# Exploring mutations in a minibinder against a bacterial nuclease-domain protein

The target is a bacterial Phage-Barnase-EndoU-ColicinE5/D-RelE like nuclease 3 domain-containing protein, or possibly one domain of it.

Target sequence: MAARDFSRAGETFIDYKGQLNEIIYAILTPLGYHVYVSAEAIRHIEKHQIASKHKDKIAYILNNPDLVTPNHEEPDTHIFYKSLSGSLLLAAPVHLMNEFRFLATMYEIPYIKGVAQGLISANDFLYVRGGFRWKRWK

Starting minibinder, 63 residues: MEPETLRKVDREDFELRLLKKGDRYEVKAYRKSGGKKRRILDLPVRSRERAERIFDAVLEVLQ

Computed backbone of the complex, before any changes:
């Protein structure tokens, strides 16, 4: 599948918390950069009741998000969002470390909570999929 | 302790409140449909300034 790049699978890197990560694959995003997905990120996702059920969609979400925003509380972070159902989103934070980008985790969040927490703001959208209705979520 | 309502916007399809309860603030939002309301946000916040900003951001999305 053109979306997954396994050329560096099995290679390791040290993340910003000093933890060793093993690469599974990379995904090209619509922002023009690749994001690495590690075994450690998958393990973090396993802890979420809803998001853990959508691990098979990680590559799709990173390649085809509905929305991408910065995280103003963590300026080296982009958050990729995909609508799951109704007003619920999957949120996938990506850490930008030097020229290295890696998925930290994925969790579920109600859209209105993302707005309330300042994660979702129209003035800060880095990417919006054509046709995504972000303003009046049902 | 009984919460004090500091701001309230009540519309046909939603209600948004900013409350003070003791030393904390709460932003609560509700969706209205068919004469019933369902809570869609209940967010505790420690500072008035942040609670006001949250209230305004949520109001912009709901209107």

The site lies near the target's C-terminus. It comprises the helical residues Y111, I112, K113, V115, A116 and Q117, and a loop of basic and aromatic residues: R133, W134, K135, R136, W137 and K138. All structures and binding outcomes here are computed predictions, not measurements.

Each round mutates the current lead, initially the starting design, which has no reliable placement on the target and so no contacts to report.

## Round 1: D13A/R31W

What happens when the binder trades two charges, D13 in a loop and R31 in strand 3, for alanine and tryptophan?

Result: Predicted binding is about the same, and the placement remains uncertain. Neither mutation is kept.

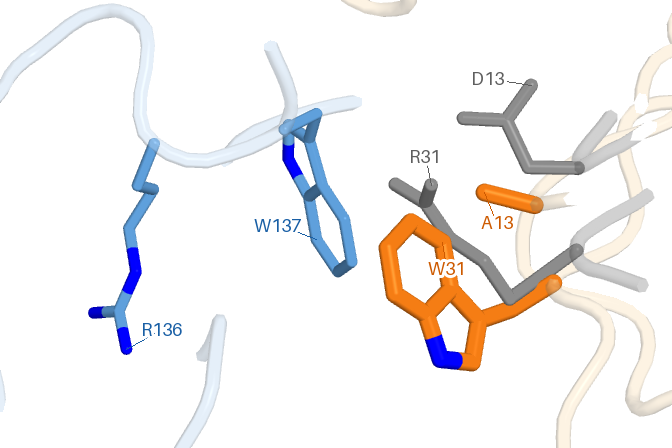
D13A/R31W beside target R136 and W137, with old side chains gray, new ones orange and target residues blue. In every panel, a dashed line is a polar contact in that particular model; only those that persist from model to model count as bonds in the text.

## Round 2: R31Y/V58Y

How do tyrosines fare in place of the binder's charged R31 and the small, nonpolar V58 of helix 1?

Result: The pair is predicted to weaken binding and is dropped. With no dependable pose, contacts cannot explain why, and neither mutation can be singled out.

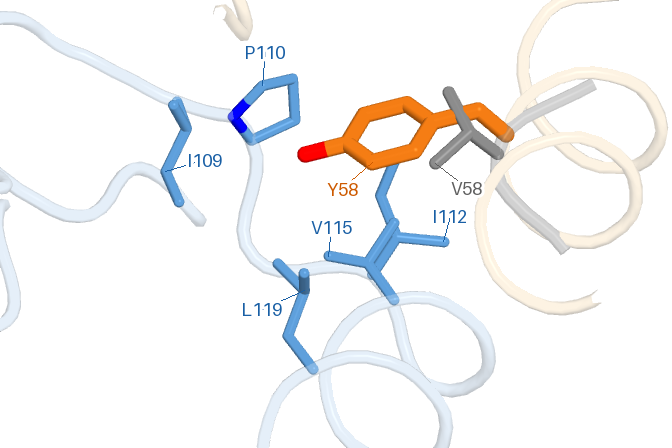
V58Y, with the old binder laid onto the new pose, near target I109, P110, I112, V115 and L119.

## Round 3: L62V

Does it matter if L62, in the binder's terminal loop, shrinks to valine?

Result: Expected affinity hardly moves, and the binder still finds no clear position. Leucine stays.

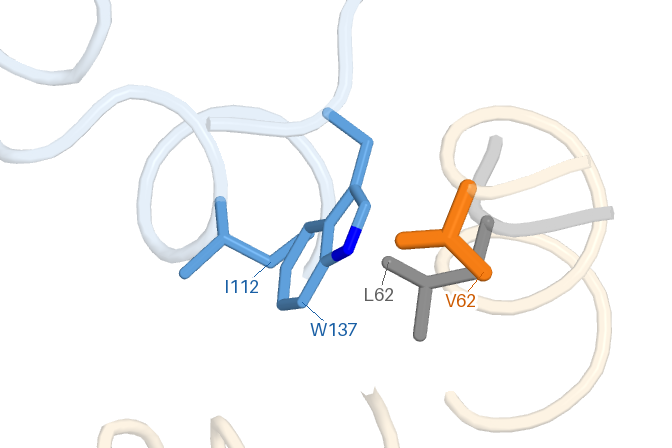
L62V with target I112 and W137.

## Round 4: Q63I

What if the binder's last residue, polar Q63, becomes a hydrophobic isoleucine?

Result: The variant is roughly level by the score, its pose unresolved, and is set aside.

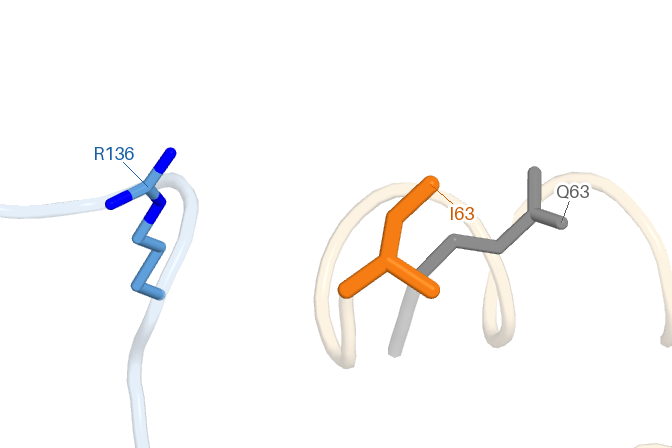
Q63I with target R136.

## Round 5: L43Q

Binder L43 lies in strand 4. What does a polar glutamine do here?

Result: Neither predicted binding nor the uncertain placement changes appreciably. The current lead stands.

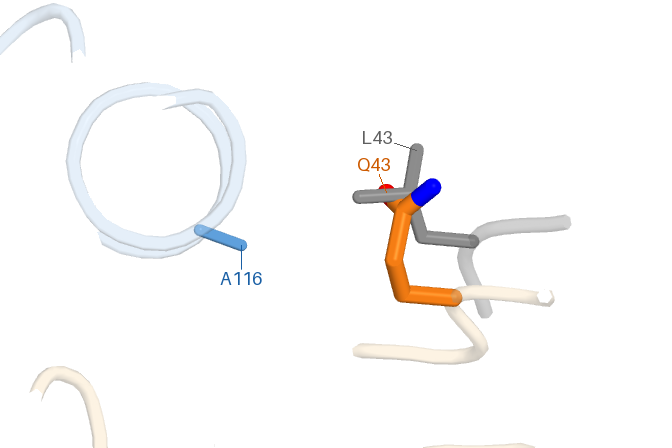
L43Q with target A116.

## Round 6: E60M

Does replacing acidic E60, in the binder's helix 1, with nonpolar methionine make a difference?

Result: The variant is predicted to bind about as well, again without a trustworthy pose. It is not kept.

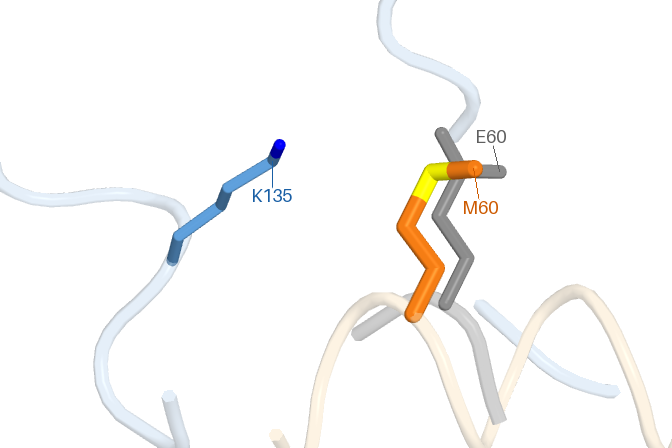
E60M with target K135.

## Round 7: E60D

What if the same position keeps its negative charge on a shorter side chain?

Result: Expected affinity is essentially unchanged, so E60 stays. D60 forms a modelled salt bridge with target K135, but one charge pair is apparently insufficient for a gain.

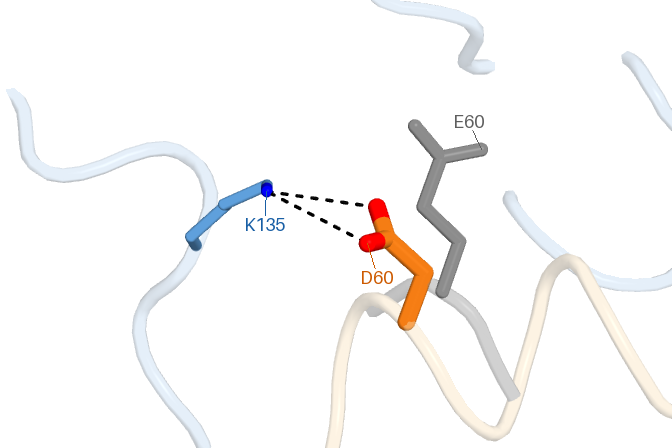
E60D with target K135.

## Round 8: P44S

Proline restricts the backbone at position 44 in the binder's strand 4. How does the more flexible serine compare?

Result: The two are about equal by the score, and no firm pose emerges. Proline remains.

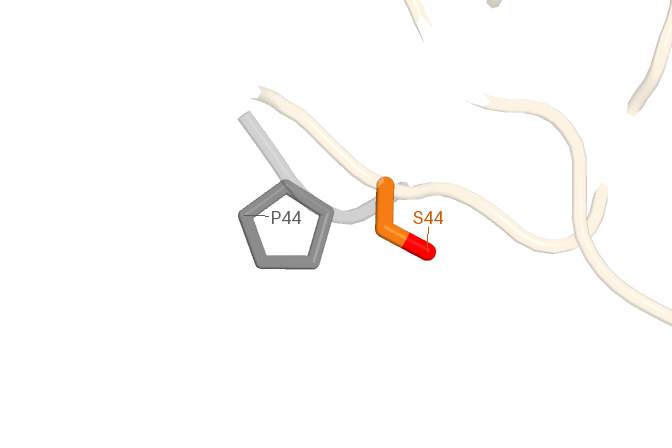
P44S, with no target residue close enough to be drawn.

## Round 9: L43Y

Back in strand 4, what happens when binder L43 becomes an aromatic tyrosine?

Result: L43Y is predicted to strengthen binding, and this variant becomes the current lead. The binder now has a defined position, with Y43 resting against target A116 and Q117. The ring may cover this helical surface better than either leucine or glutamine can.

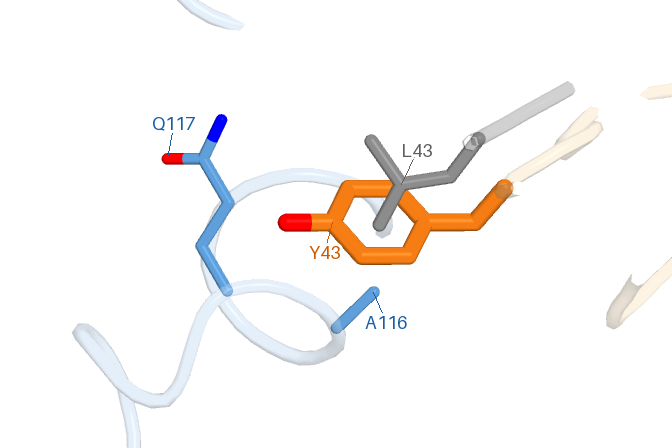
L43Y with target A116 and Q117.

## Round 10: V61L

In the current lead, V61 of helix 1 sits against target Y111 and V115. How does the larger leucine suit this spot?

Result: The variant is predicted to bind worse and loses its defined pose, so V61 stays. The space may fit compact valine better than a longer side chain.

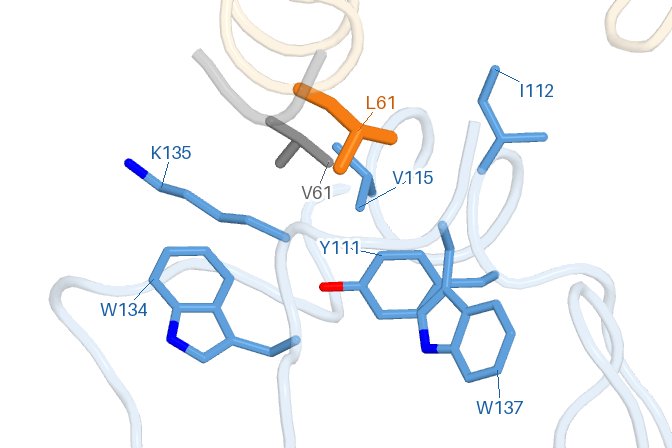
V61L with target Y111, I112, V115, W134, K135 and W137.

## Round 11: V61Q/L62Q

Binder V61 touches target Y111 and V115, while its loop neighbor L62 touches target I112. What if both become glutamine?

Result: The pair is expected to reduce affinity and is discarded. Placement becomes uncertain, plausibly because polar amides suit this hydrophobic patch poorly, though each mutation's share is unknown.

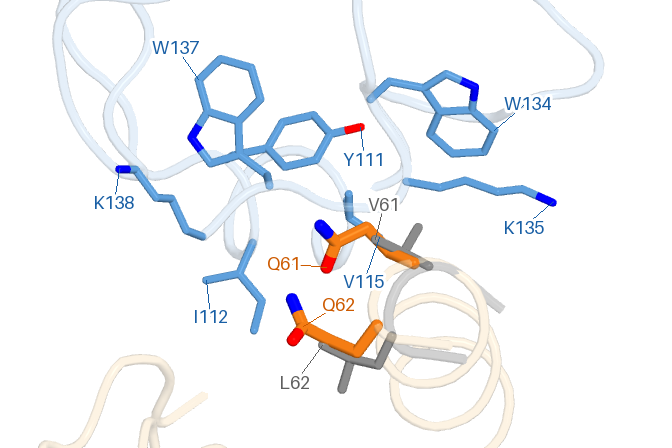
V61Q/L62Q with target residues including Y111, I112, V115 and W137.

## Round 12: A57Q

A57, in the binder's helix 1, only grazes target V115. What does a longer, polar side chain do?

Result: A57Q is inferior by the score, and the binder can no longer be placed reliably. Glutamine may crowd the interface or bring a polar group against nonpolar surface. Alanine is retained.

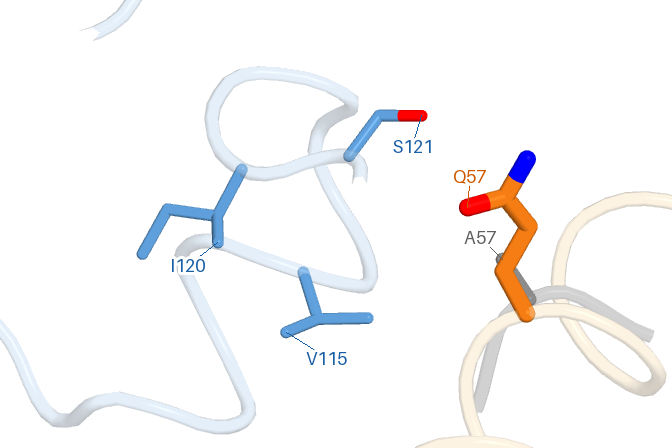
A57Q with target V115, I120 and S121.

## Round 13: D13E

The binder's loop residue D13 makes no consistent target contact. Does lengthening it by one methylene matter?

Result: D13E is expected to enhance affinity and joins L43Y in the current lead. E13 forms a salt bridge with target R136, probably thanks to its longer reach. Elsewhere, binder V61 gains a backbone hydrogen bond with target W137, while binder E60 loses its salt bridge to target K135.

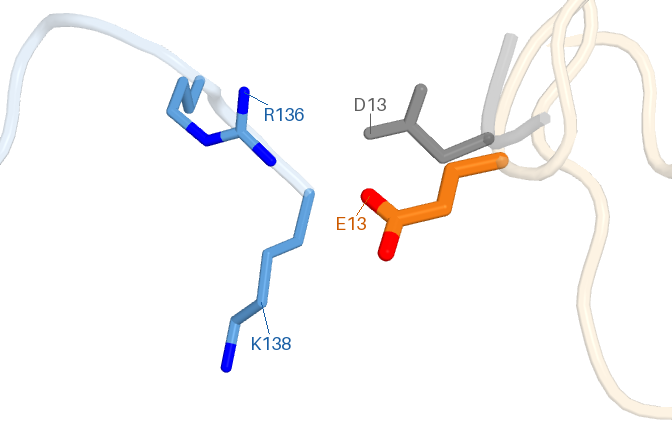
D13E with target R136 and K138.

## Round 14: L62V/Q63I

At the binder's tail, L62 contacts target I112 and Q63 just brushes target R136. What happens when the mutations from rounds 3 and 4 are combined on the current lead?

Result: The variant is predicted to bind far better, and both mutations are kept. V62 lies against target W137. I63 contacts target K135 through K138 and forms backbone hydrogen bonds with R136 and W137.

Binder E13 also gains packing and a backbone hydrogen bond with target K138, and binder F14 meets target I112. Binder R31 loses contact with target K138, and binder V61 loses its hydrogen bond to target W137.

Valine and isoleucine are beta-branched and favor extended backbones, which may help the tail pair with the target loop. Neither helped alone in the starting design, so the gain may depend on their combination, on the mutations already kept, or on both.

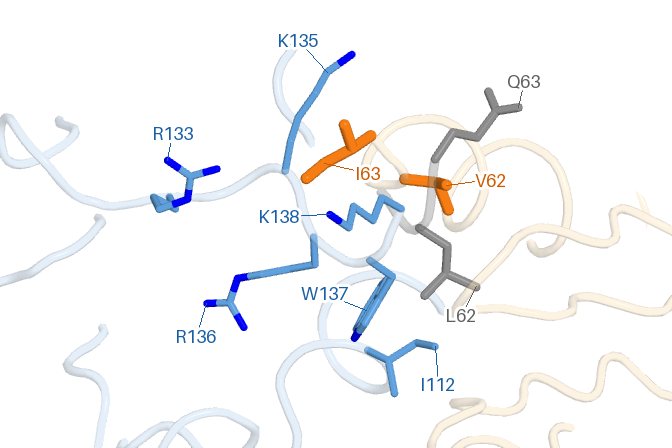
L62V/Q63I with target I112, R133 and K135 through K138.

## Round 15: I40R

Binder I40, in strand 4, nestles against target I112 and W137. How does a long, positively charged arginine compare?

Result: I40R is predicted to weaken binding greatly and is rejected. R40 still touches W137 and hydrogen-bonds to the backbone of target K138, but no longer meets I112. Binder E13 loses its contacts with K138, and binder F14 leaves I112. The new bond seemingly cannot offset the lost packing and a positive charge beside a basic loop.

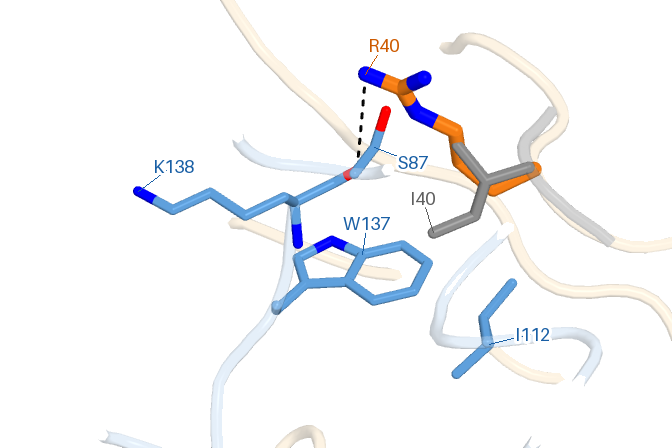
I40R with target S87, I112, W137 and K138.

## Round 16: V62E

V62 in the binder's tail rests on target W137, which is flanked by basic residues. What does an acidic glutamate do here?

Result: Expected affinity falls sharply, so V62 stays. E62 lies against target R136 and makes a backbone hydrogen bond with W137, but gives up packing against that tryptophan. The same E13 and F14 contacts disappear as in round 15. Nonpolar contact with W137 probably matters more here than complementary charge.

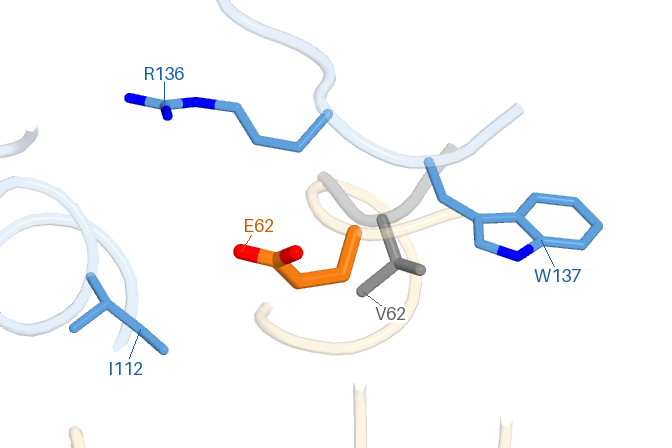
V62E with target I112, R136 and W137.

## The final design

The best design is the one from round 14, carrying D13E/L43Y/L62V/Q63I. It is predicted to bind far better than the start, with a confidently modelled interface.

Final sequence: MEPETLRKVDREEFELRLLKKGDRYEVKAYRKSGGKKRRILDYPVRSRERAERIFDAVLEVVI

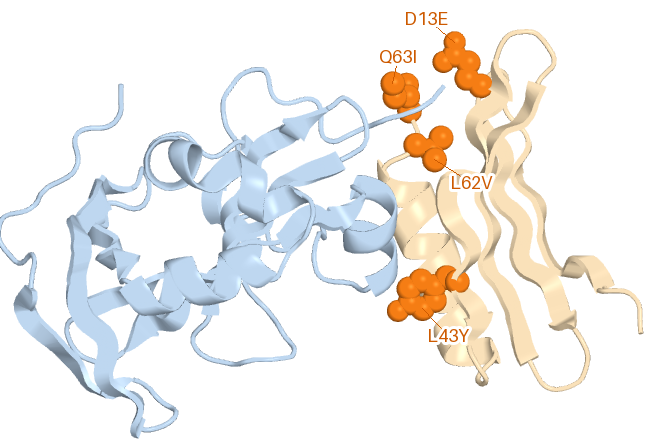
The whole final complex, with the target pale blue, the binder pale orange and side chains that differ from the start as orange spheres.

## What this target wants from a binder

The predictions favor nonpolar and aromatic coverage of the target's helical patch and W137. Binder F14 and I40 span target I112 and W137, and binder R31 also leans on W137. Binder L41, I54 and V58 gather around target A116. Tyrosine is the preferred residue of those tried at binder position 43, against target A116 and Q117, while compact A57 and V61 suit the surface around target V115.

Along the target loop, the predictions favor glutamate at binder position 13 and the hydrophobic, beta-branched pair V62 and I63. Backbone hydrogen bonds link binder E13, V61 and I63 to this loop.

They disfavor larger side chains at binder positions 57 and 61, arginine at 40, glutamate at 62, and the pairs R31Y/V58Y and V61Q/L62Q. Although the site is rich in positive charge, the modelled interface favors keeping hydrophobic packing over trading it for polar contacts.